Variants of a nanobody designed against the Death on curing protein

The target was the bacterial Death on curing protein: MKHLSKEQMMYLHSMAVKKTGGLDGIRDEGLLDSALNSPFQSFAGEELYPSIQAKAARLGFSIIKNHPFLDGNKRIGMLAMMVFLEINGIQLECSDEDIVDIGLGIASGKYEDDYIIDWIISCSNNS

The starting nanobody, numbered sequentially rather than by an antibody scheme, was: EVQLVESGGGLVQPGGSLRLSCAASGFTGNLLAMSWVRQAPGKGLEWVATILSVGGLTDYVDSVKGRFTISRDNAKKSLYLQMNSLRAEDTAVYYCAKNFFPGDPYGFDYRGQGTLVTVSS

Here is the predicted structure of the unmutated complex.
């Protein structure tokens, strides 16, 4: 399974905020490390997030909730989720409106892992 | 099994324009990132521009900003570089590359054979 490194995440964030003019930079490096590691956590010898979809959902969720960057945390959270899926062979076909809704729903507490996973599956089924 | 084929190079005068194309085959699904890199005579590889499959995000080396535009057609699995206001220093063999961008640990492993751009009076 392919991972996003911290260096790759920082580059993706820089691209995202450069397009919109937001602040580049990390607010809390420990919270970034935590978000990057969270999809691969285990409990009692079992992965908490065993599928690619569950890992991607957790990655996006953790970035948005942990708020590790100075700016653009919703955008990079959603971008990282989609990039993680794609490097692991899953292509999303979804509208920009859906992406914004998911990101806002995570930030507000409206959406959690199960909803995000279902959304990924619905957007990744061949049409 | 992955194959990238560049085209569109040629001889052009300073201030002229060229459009490079890259056709990708053997891939399943979208490519995460596609890039243009170039190699001037007697020099190493220089990253030129990157476009991501998501978000329409692009990035360019400073020396080409405002002159070059990277774009892609995901349905055709094609990558393009519109080069305007060409200068002599843009003379190089141009390669398209899969997943090559600053900070990419996988490097320049997947690239085509290149297309030569010569900018000369």
């Amino acid at each position: 399974m392919k991972h996003l490194s911290k260096e790759q995440m920082m580059y993706l964030h820089s691209m995202a905020v450069k397009k919109t003019g937001g602040l580049d930079g990390i607010r809390d490096e420990g919270l970034l490390d935590s978000a990057l590691n969270s999809p691969f956590q285990s409990f009692a010898g079992e992965e908490l997030y065993p599928s690619i979809q569950a890992k991607a959902a957790r990655l996006g969720f953790s970035i948005i909730k942990n708020h590790p960057f100075l700016d653009g945390n919703k955008r990079i959270g959603m971008l990282a989720m989609m990039v993680f899926l794609e490097i692991n062979g899953i292509q999303l076909e979804c509208s920009d409106e859906d992406i914004v809704d998911i990101g806002l729903g995570i930030a507000s507490g409206k959406y959690e892992d199960d909803y995000i996973i279902d959304w990924i599956i619905s957007c990744s089924n061949n049409s | 099994e992955v194959q990238l084929v560049e085209s569109g190079g040629g001889l052009v005068q300073p201030g002229g324009s060229l459009r490079l194309s890259c056709a990708a085959s053997g891939f399943t699904g979208n490519l995460l990132a596609m890039s243009w890199v170039r190699q001037a005579p007697g020099k190493g590889l220089e990253w030129v521009a990157t476009i991501l499959s998501v978000g329409g995000l692009t990035d360019y080396v400073d020396s080409v900003k405002g002159r070059f535009t990277i774009s892609r057609d995901n349905a055709k699995k094609s990558l393009y570089l519109q080069m305007n206001s060409l200068r002599a220093e843009d003379t190089a063999v141009y390669y398209c590359a899969k997943n090559f961008f600053p900070g990419d640990p996988y490097g320049f492993d997947y690239r085509g054979q290149g297309t030569l751009v010569t900018v000369s009076s």

All structures and effects were computed by prediction, and none was measured in the laboratory.

The first trial combined D59E in the nanobody's CDR2 with F101V in CDR3, and was predicted to impair binding. In the starting design, D59 hydrogen-bonded to target Y11, lay against M15 and formed a salt bridge with K18, while F101 rested on target Q8 and Y11. The variant could not be placed reliably on the target, so its contacts were unknown. Valine may have been too short to cover the surface under the phenyl ring, although this trial alone could not separate the two replacements. The starting design remained the current lead.

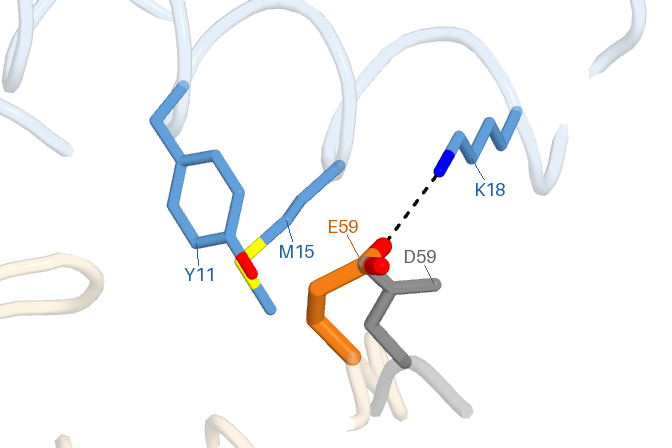
The D59E site beside target Y11, M15 and K18, with the old side chain in gray, the new one in orange and target residues in blue. Only one of the repeated predictions is pictured each time, with dashes for its possible hydrogen bonds; the description keeps to bonds found in a majority of the models.

In the second trial, N30Y in CDR1 and G56Y in CDR2 were predicted to leave binding about the same. N30 had only grazed target E86 and Q91, whereas Y30 packed against M82, L92 and I99, hydrogen-bonded to D96 and made a backbone-to-backbone hydrogen bond with L92. Binder position 56 stayed at the edge of target K19, while binder L32 gained contact with target M82 and binder F101 with target V83. The contacts did not explain why this fuller interface brought no advantage, and neither replacement was kept.

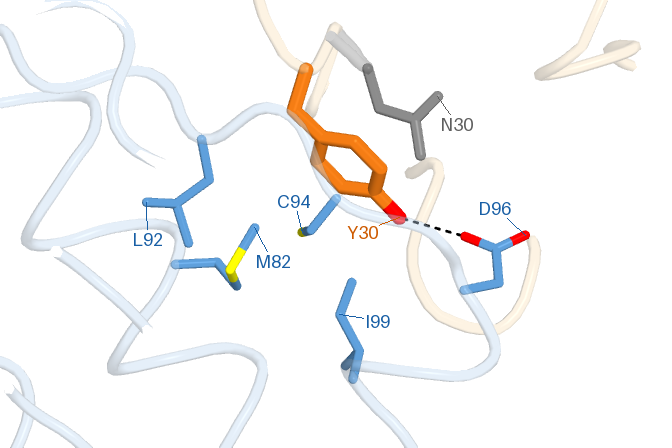
N30Y among target M82, L92, C94, D96 and I99, with the old binder superimposed on the new pose.

The third trial paired D59M with G103V in CDR3, and the predicted effect was negative. Methionine lacks the carboxylate through which D59 had engaged target Y11 and K18. G103 had no persistent contact with the target, but a branched residue in place of glycine could have restricted the loop's shape. With no dependable model of the variant complex, either explanation remained possible, and the pair was dropped.

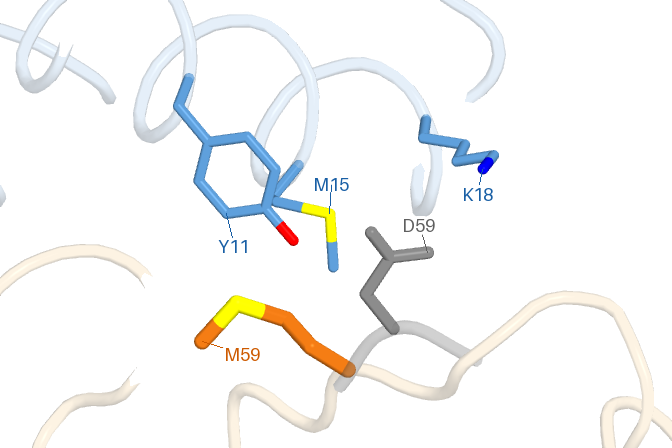
The D59M site with target Y11, M15 and K18.

The fourth trial introduced T58L and D59E in CDR2, with little predicted change in stability. Position 58 only brushed target M15 as either threonine or leucine. E59 kept the salt bridge to target K18 and packed against Y11 and M15, though without the hydrogen bond to Y11. Elsewhere, binder T28 met target N125, binder L32 met target M82, and binder D109 formed a salt bridge with target K2. The longer acid thus appeared acceptable, pointing to F101V as the likelier cause of the first trial's loss. The current lead was unchanged.

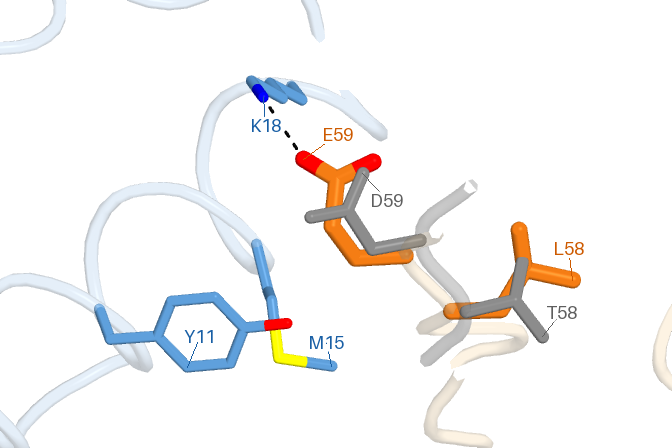
D59E and T58L beside target Y11, M15 and K18.

P102V, alone in the fifth trial, had an essentially neutral predicted effect. This CDR3 proline had rested on target Y11, and valine kept that contact while also reaching L12 on the same helix. One compact nonpolar side chain apparently served as well as the other, and the replacement was not carried forward.

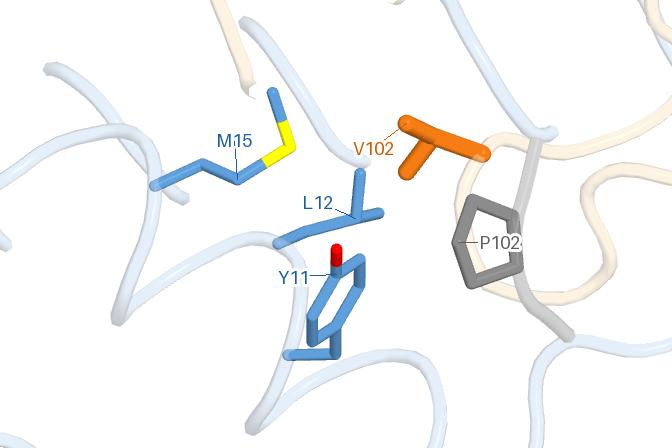
P102V near target Y11, L12 and M15, with the old binder overlaid on the new pose.

The sixth trial, N30S, was predicted neither to improve nor to impair binding. Where asparagine had lightly touched target E86 and Q91, serine packed against E86 and hydrogen-bonded to it. A hydroxyl suits a neighbouring glutamate, but such a bond may merely have replaced one to water. Like the tyrosine variant, this suggested a tolerant position, and N30 was retained.

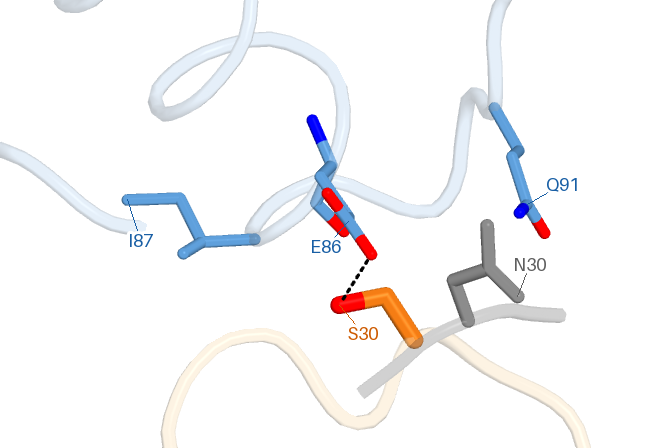
N30S with target E86, I87 and Q91.

The seventh trial brought together L31I in CDR1 and F101L, and predicted binding stayed much as it was. L31 had made no lasting target contact, and I31 only skimmed target E86. L101 preserved the packing on target Y11 but not that on Q8. Leucine, which reaches further than valine and branches further from the backbone, seemed an adequate substitute for phenylalanine in this setting. Neither replacement was adopted.

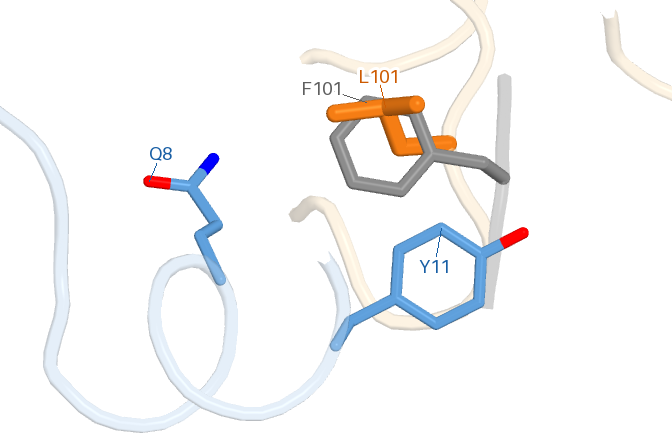
F101L beside target Q8 and Y11.

In the eighth trial, L31P in CDR1 and P105V in CDR3 were predicted to improve binding greatly. Neither original residue had touched the target consistently, nor did V105, and P31 made only glancing contact with target E86 and Q91. The gains appeared at other binder positions: L32 packed against target M82 and formed a backbone hydrogen bond to E86, and F100 settled against target V83. Because proline constrains the backbone, adding one to CDR1 and removing one from CDR3 may have presented these residues better to the target helix. Neither replacement could be credited alone, and both entered the current lead.

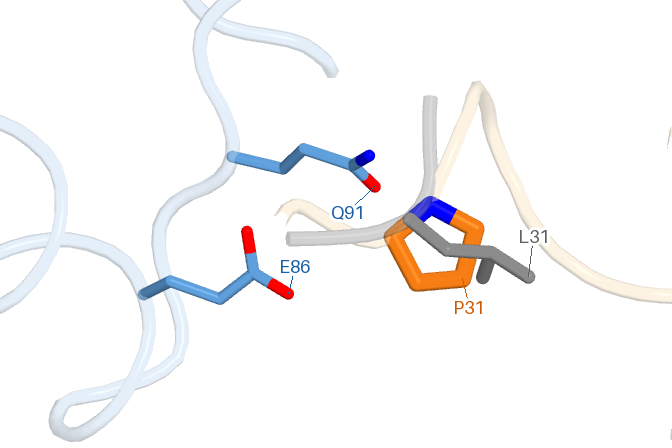
L31P near target E86 and Q91, with the old binder superimposed on the new pose.

The ninth trial, L52I in CDR2 with F100I in CDR3, was predicted to stabilize the complex. L52 had contacted target M15 and L79, and I52 retained only M15. F100 had lain against target V83, E86 and I87, whereas I100 merely brushed these residues, along with Y11 and L12. Binder L32, meanwhile, gained packing against target E86. Direct contact at the replaced positions therefore decreased and did not readily explain the result, though less bulk at position 100 may have let its neighbours sit more comfortably. Both isoleucines were carried into the current lead.

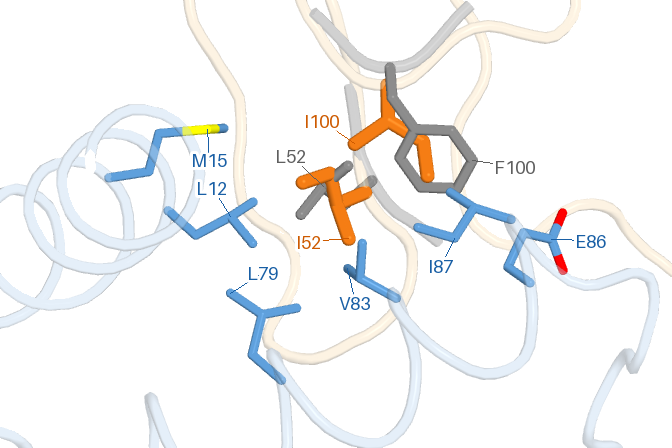
F100I and L52I among target L12, M15, L79, V83, E86 and I87.

For D59G and P102N, in the tenth trial, the predicted effect was strongly negative. In the current lead, both original residues packed against target Y11, and D59 also hydrogen-bonded to it, touched M15 and paired with K18. No trustworthy pose emerged for the variant. Removing one side chain and making the other polar plausibly weakened the hold on target Y11 from two loops at once, although their shares were unresolved. The variant was discarded.

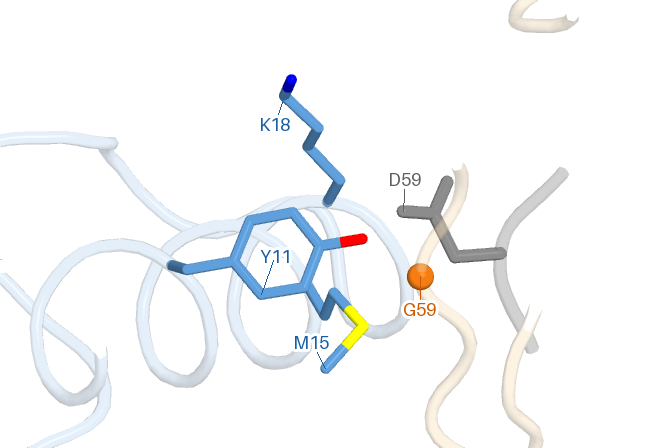
The D59G site with target Y11, M15 and K18.

The eleventh trial combined G56E with F101I and was predicted to destabilize the complex severely. Binder position 56 kept its backbone hydrogen bond to target K19. F101, however, had by now come to span target L4, Q8, Y11, L12 and V83, and I101 contacted only Q8. A side chain branched close to the backbone probably could not replace a broad ring across this largely hydrophobic patch. A contribution from G56E could not be excluded, and neither replacement was kept.

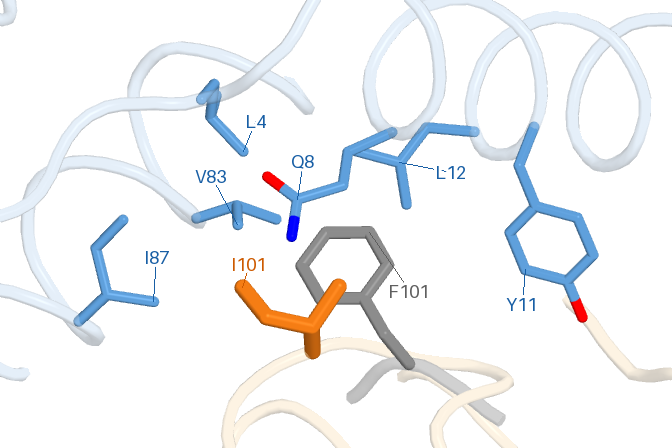
F101I among target L4, Q8, Y11, L12, V83 and I87.

T28Y in CDR1 and I100N made up the twelfth trial and were predicted to impair binding markedly. T28 had rested on target S127, while Y28 packed against Q91, E93, S124 and N125 and made backbone-mediated hydrogen bonds with Q91 and S124. N100 exchanged the light contacts of isoleucine for marginal ones with only target K2 and I87. Binder D59 also lost its packing on target M15, as did binder P102 on target Y11. A polar amide may have suited the nonpolar surface near position 100 poorly, or the tyrosine may have drawn the nanobody out of place. The current lead stood.

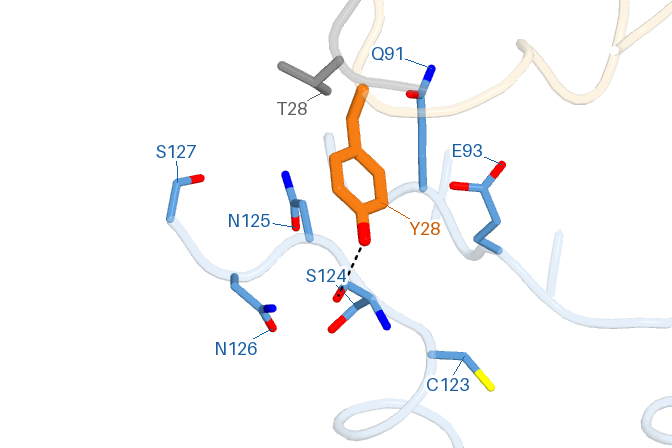
T28Y beside target Q91, E93 and the stretch from C123 to S127.

The thirteenth trial made the single CDR3 replacement N99G, and its predicted effect was positive. Neither asparagine nor glycine held a steady contact with the target, but binder D104 gained a hydrogen bond to target Q8. The benefit was therefore probably indirect, with glycine's small size or backbone freedom allowing CDR3 to fit the target helix more closely. This variant became the current lead.

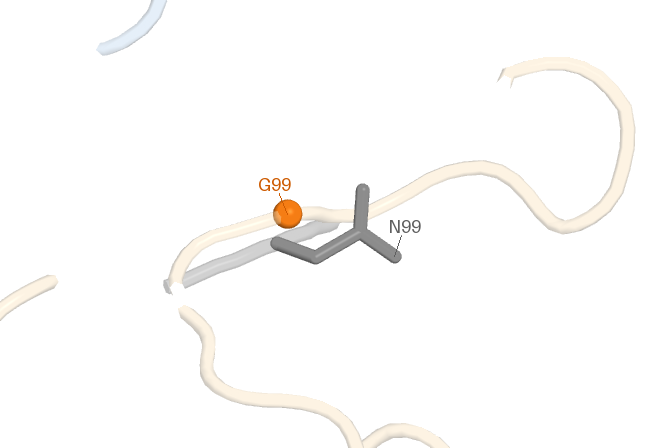
N99G, with no target residue near enough to be drawn.

In the fourteenth trial, P102F was predicted to destabilize the complex substantially. Proline had contacted only target Y11, whereas phenylalanine covered Q8, Y11 and L12. At the same time, the adjacent binder residue F101 lost its packing against target L4, Q8 and Y11. The new ring apparently competed with its neighbour for the same surface, a reading consistent with the earlier tolerance of the smaller valine. P102 was retained.

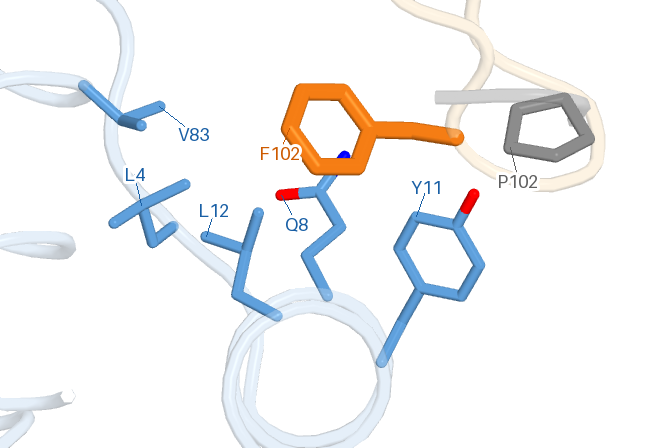
P102F among target L4, Q8, Y11, L12 and V83.

The fifteenth trial paired T28Y with F101S and had a large negative predicted effect. T28 had only grazed target E93 and N125, while Y28 packed against S124 and N125 and formed a backbone hydrogen bond to Q91. S101 kept just a faint contact with target Y11 out of the whole patch that phenylalanine had covered. Losing that nonpolar cover seemed the likelier cause, although T28Y was never tested alone and might have contributed. Both replacements were set aside.

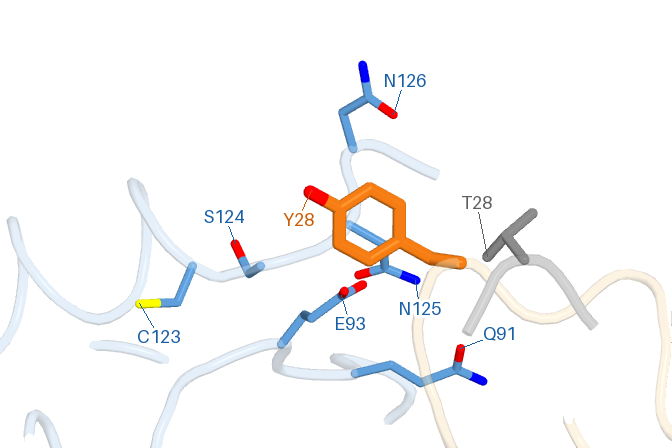
T28Y with target Q91, E93 and the stretch from C123 to N126.

The best design overall was that of the thirteenth trial, which carried L31P, L52I, N99G, F100I and P105V and was predicted to bind far better than the start, with a confidently modelled interface. Its sequence was: EVQLVESGGGLVQPGGSLRLSCAASGFTGNPLAMSWVRQAPGKGLEWVATIISVGGLTDYVDSVKGRFTISRDNAKKSLYLQMNSLRAEDTAVYYCAKGIFPGDVYGFDYRGQGTLVTVSS

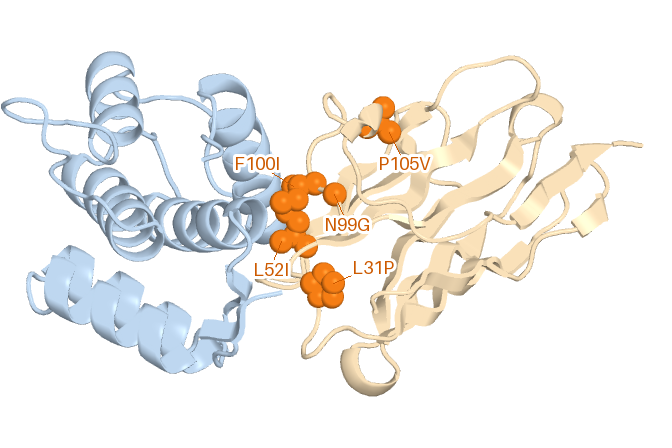
The whole final complex, with the target in pale blue, the binder in pale orange and side chains that differ from the start as orange spheres.

Taken together, the predictions favored a binder that covered the target's helical surface around Y11, L12, M15, M82 and V83 with nonpolar side chains. In CDR3, they favored phenylalanine at 101, reaching across target L4, Q8, Y11, L12 and V83, flanked by isoleucine at 100 against target V83 and a compact residue such as proline or valine at 102 against target Y11. In CDR2, they favored an acidic residue at 59 beside target Y11 and M15, although its salt bridge to K18 was not among the final contacts. Binder I52 and L57 covered target M15, and binder V54 and L32 covered target M82, but of these only position 52 was varied. Polar links completed the modelled interface, with backbone hydrogen bonds from binder N30, L32 and G56 to target Q91, E86 and K19 respectively, a salt bridge from binder K98 to target E86, and a hydrogen bond from binder D104 to target Q8.

The predictions also favored residues that probably shaped the loops while scarcely touching the target, namely glycine at 99 and the pairing of proline at 31 with valine at 105. They disfavored a bulky ring at 102 and, on the evidence of paired replacements only, loss of the acid at 59, asparagine at 100 or 102, and small or β-branched residues at 101. Extra contacts from tyrosines at 28 or 30 came with no predicted gain in binding, so preserving the packing around target Y11 and M15 appeared to matter more than widening the interface.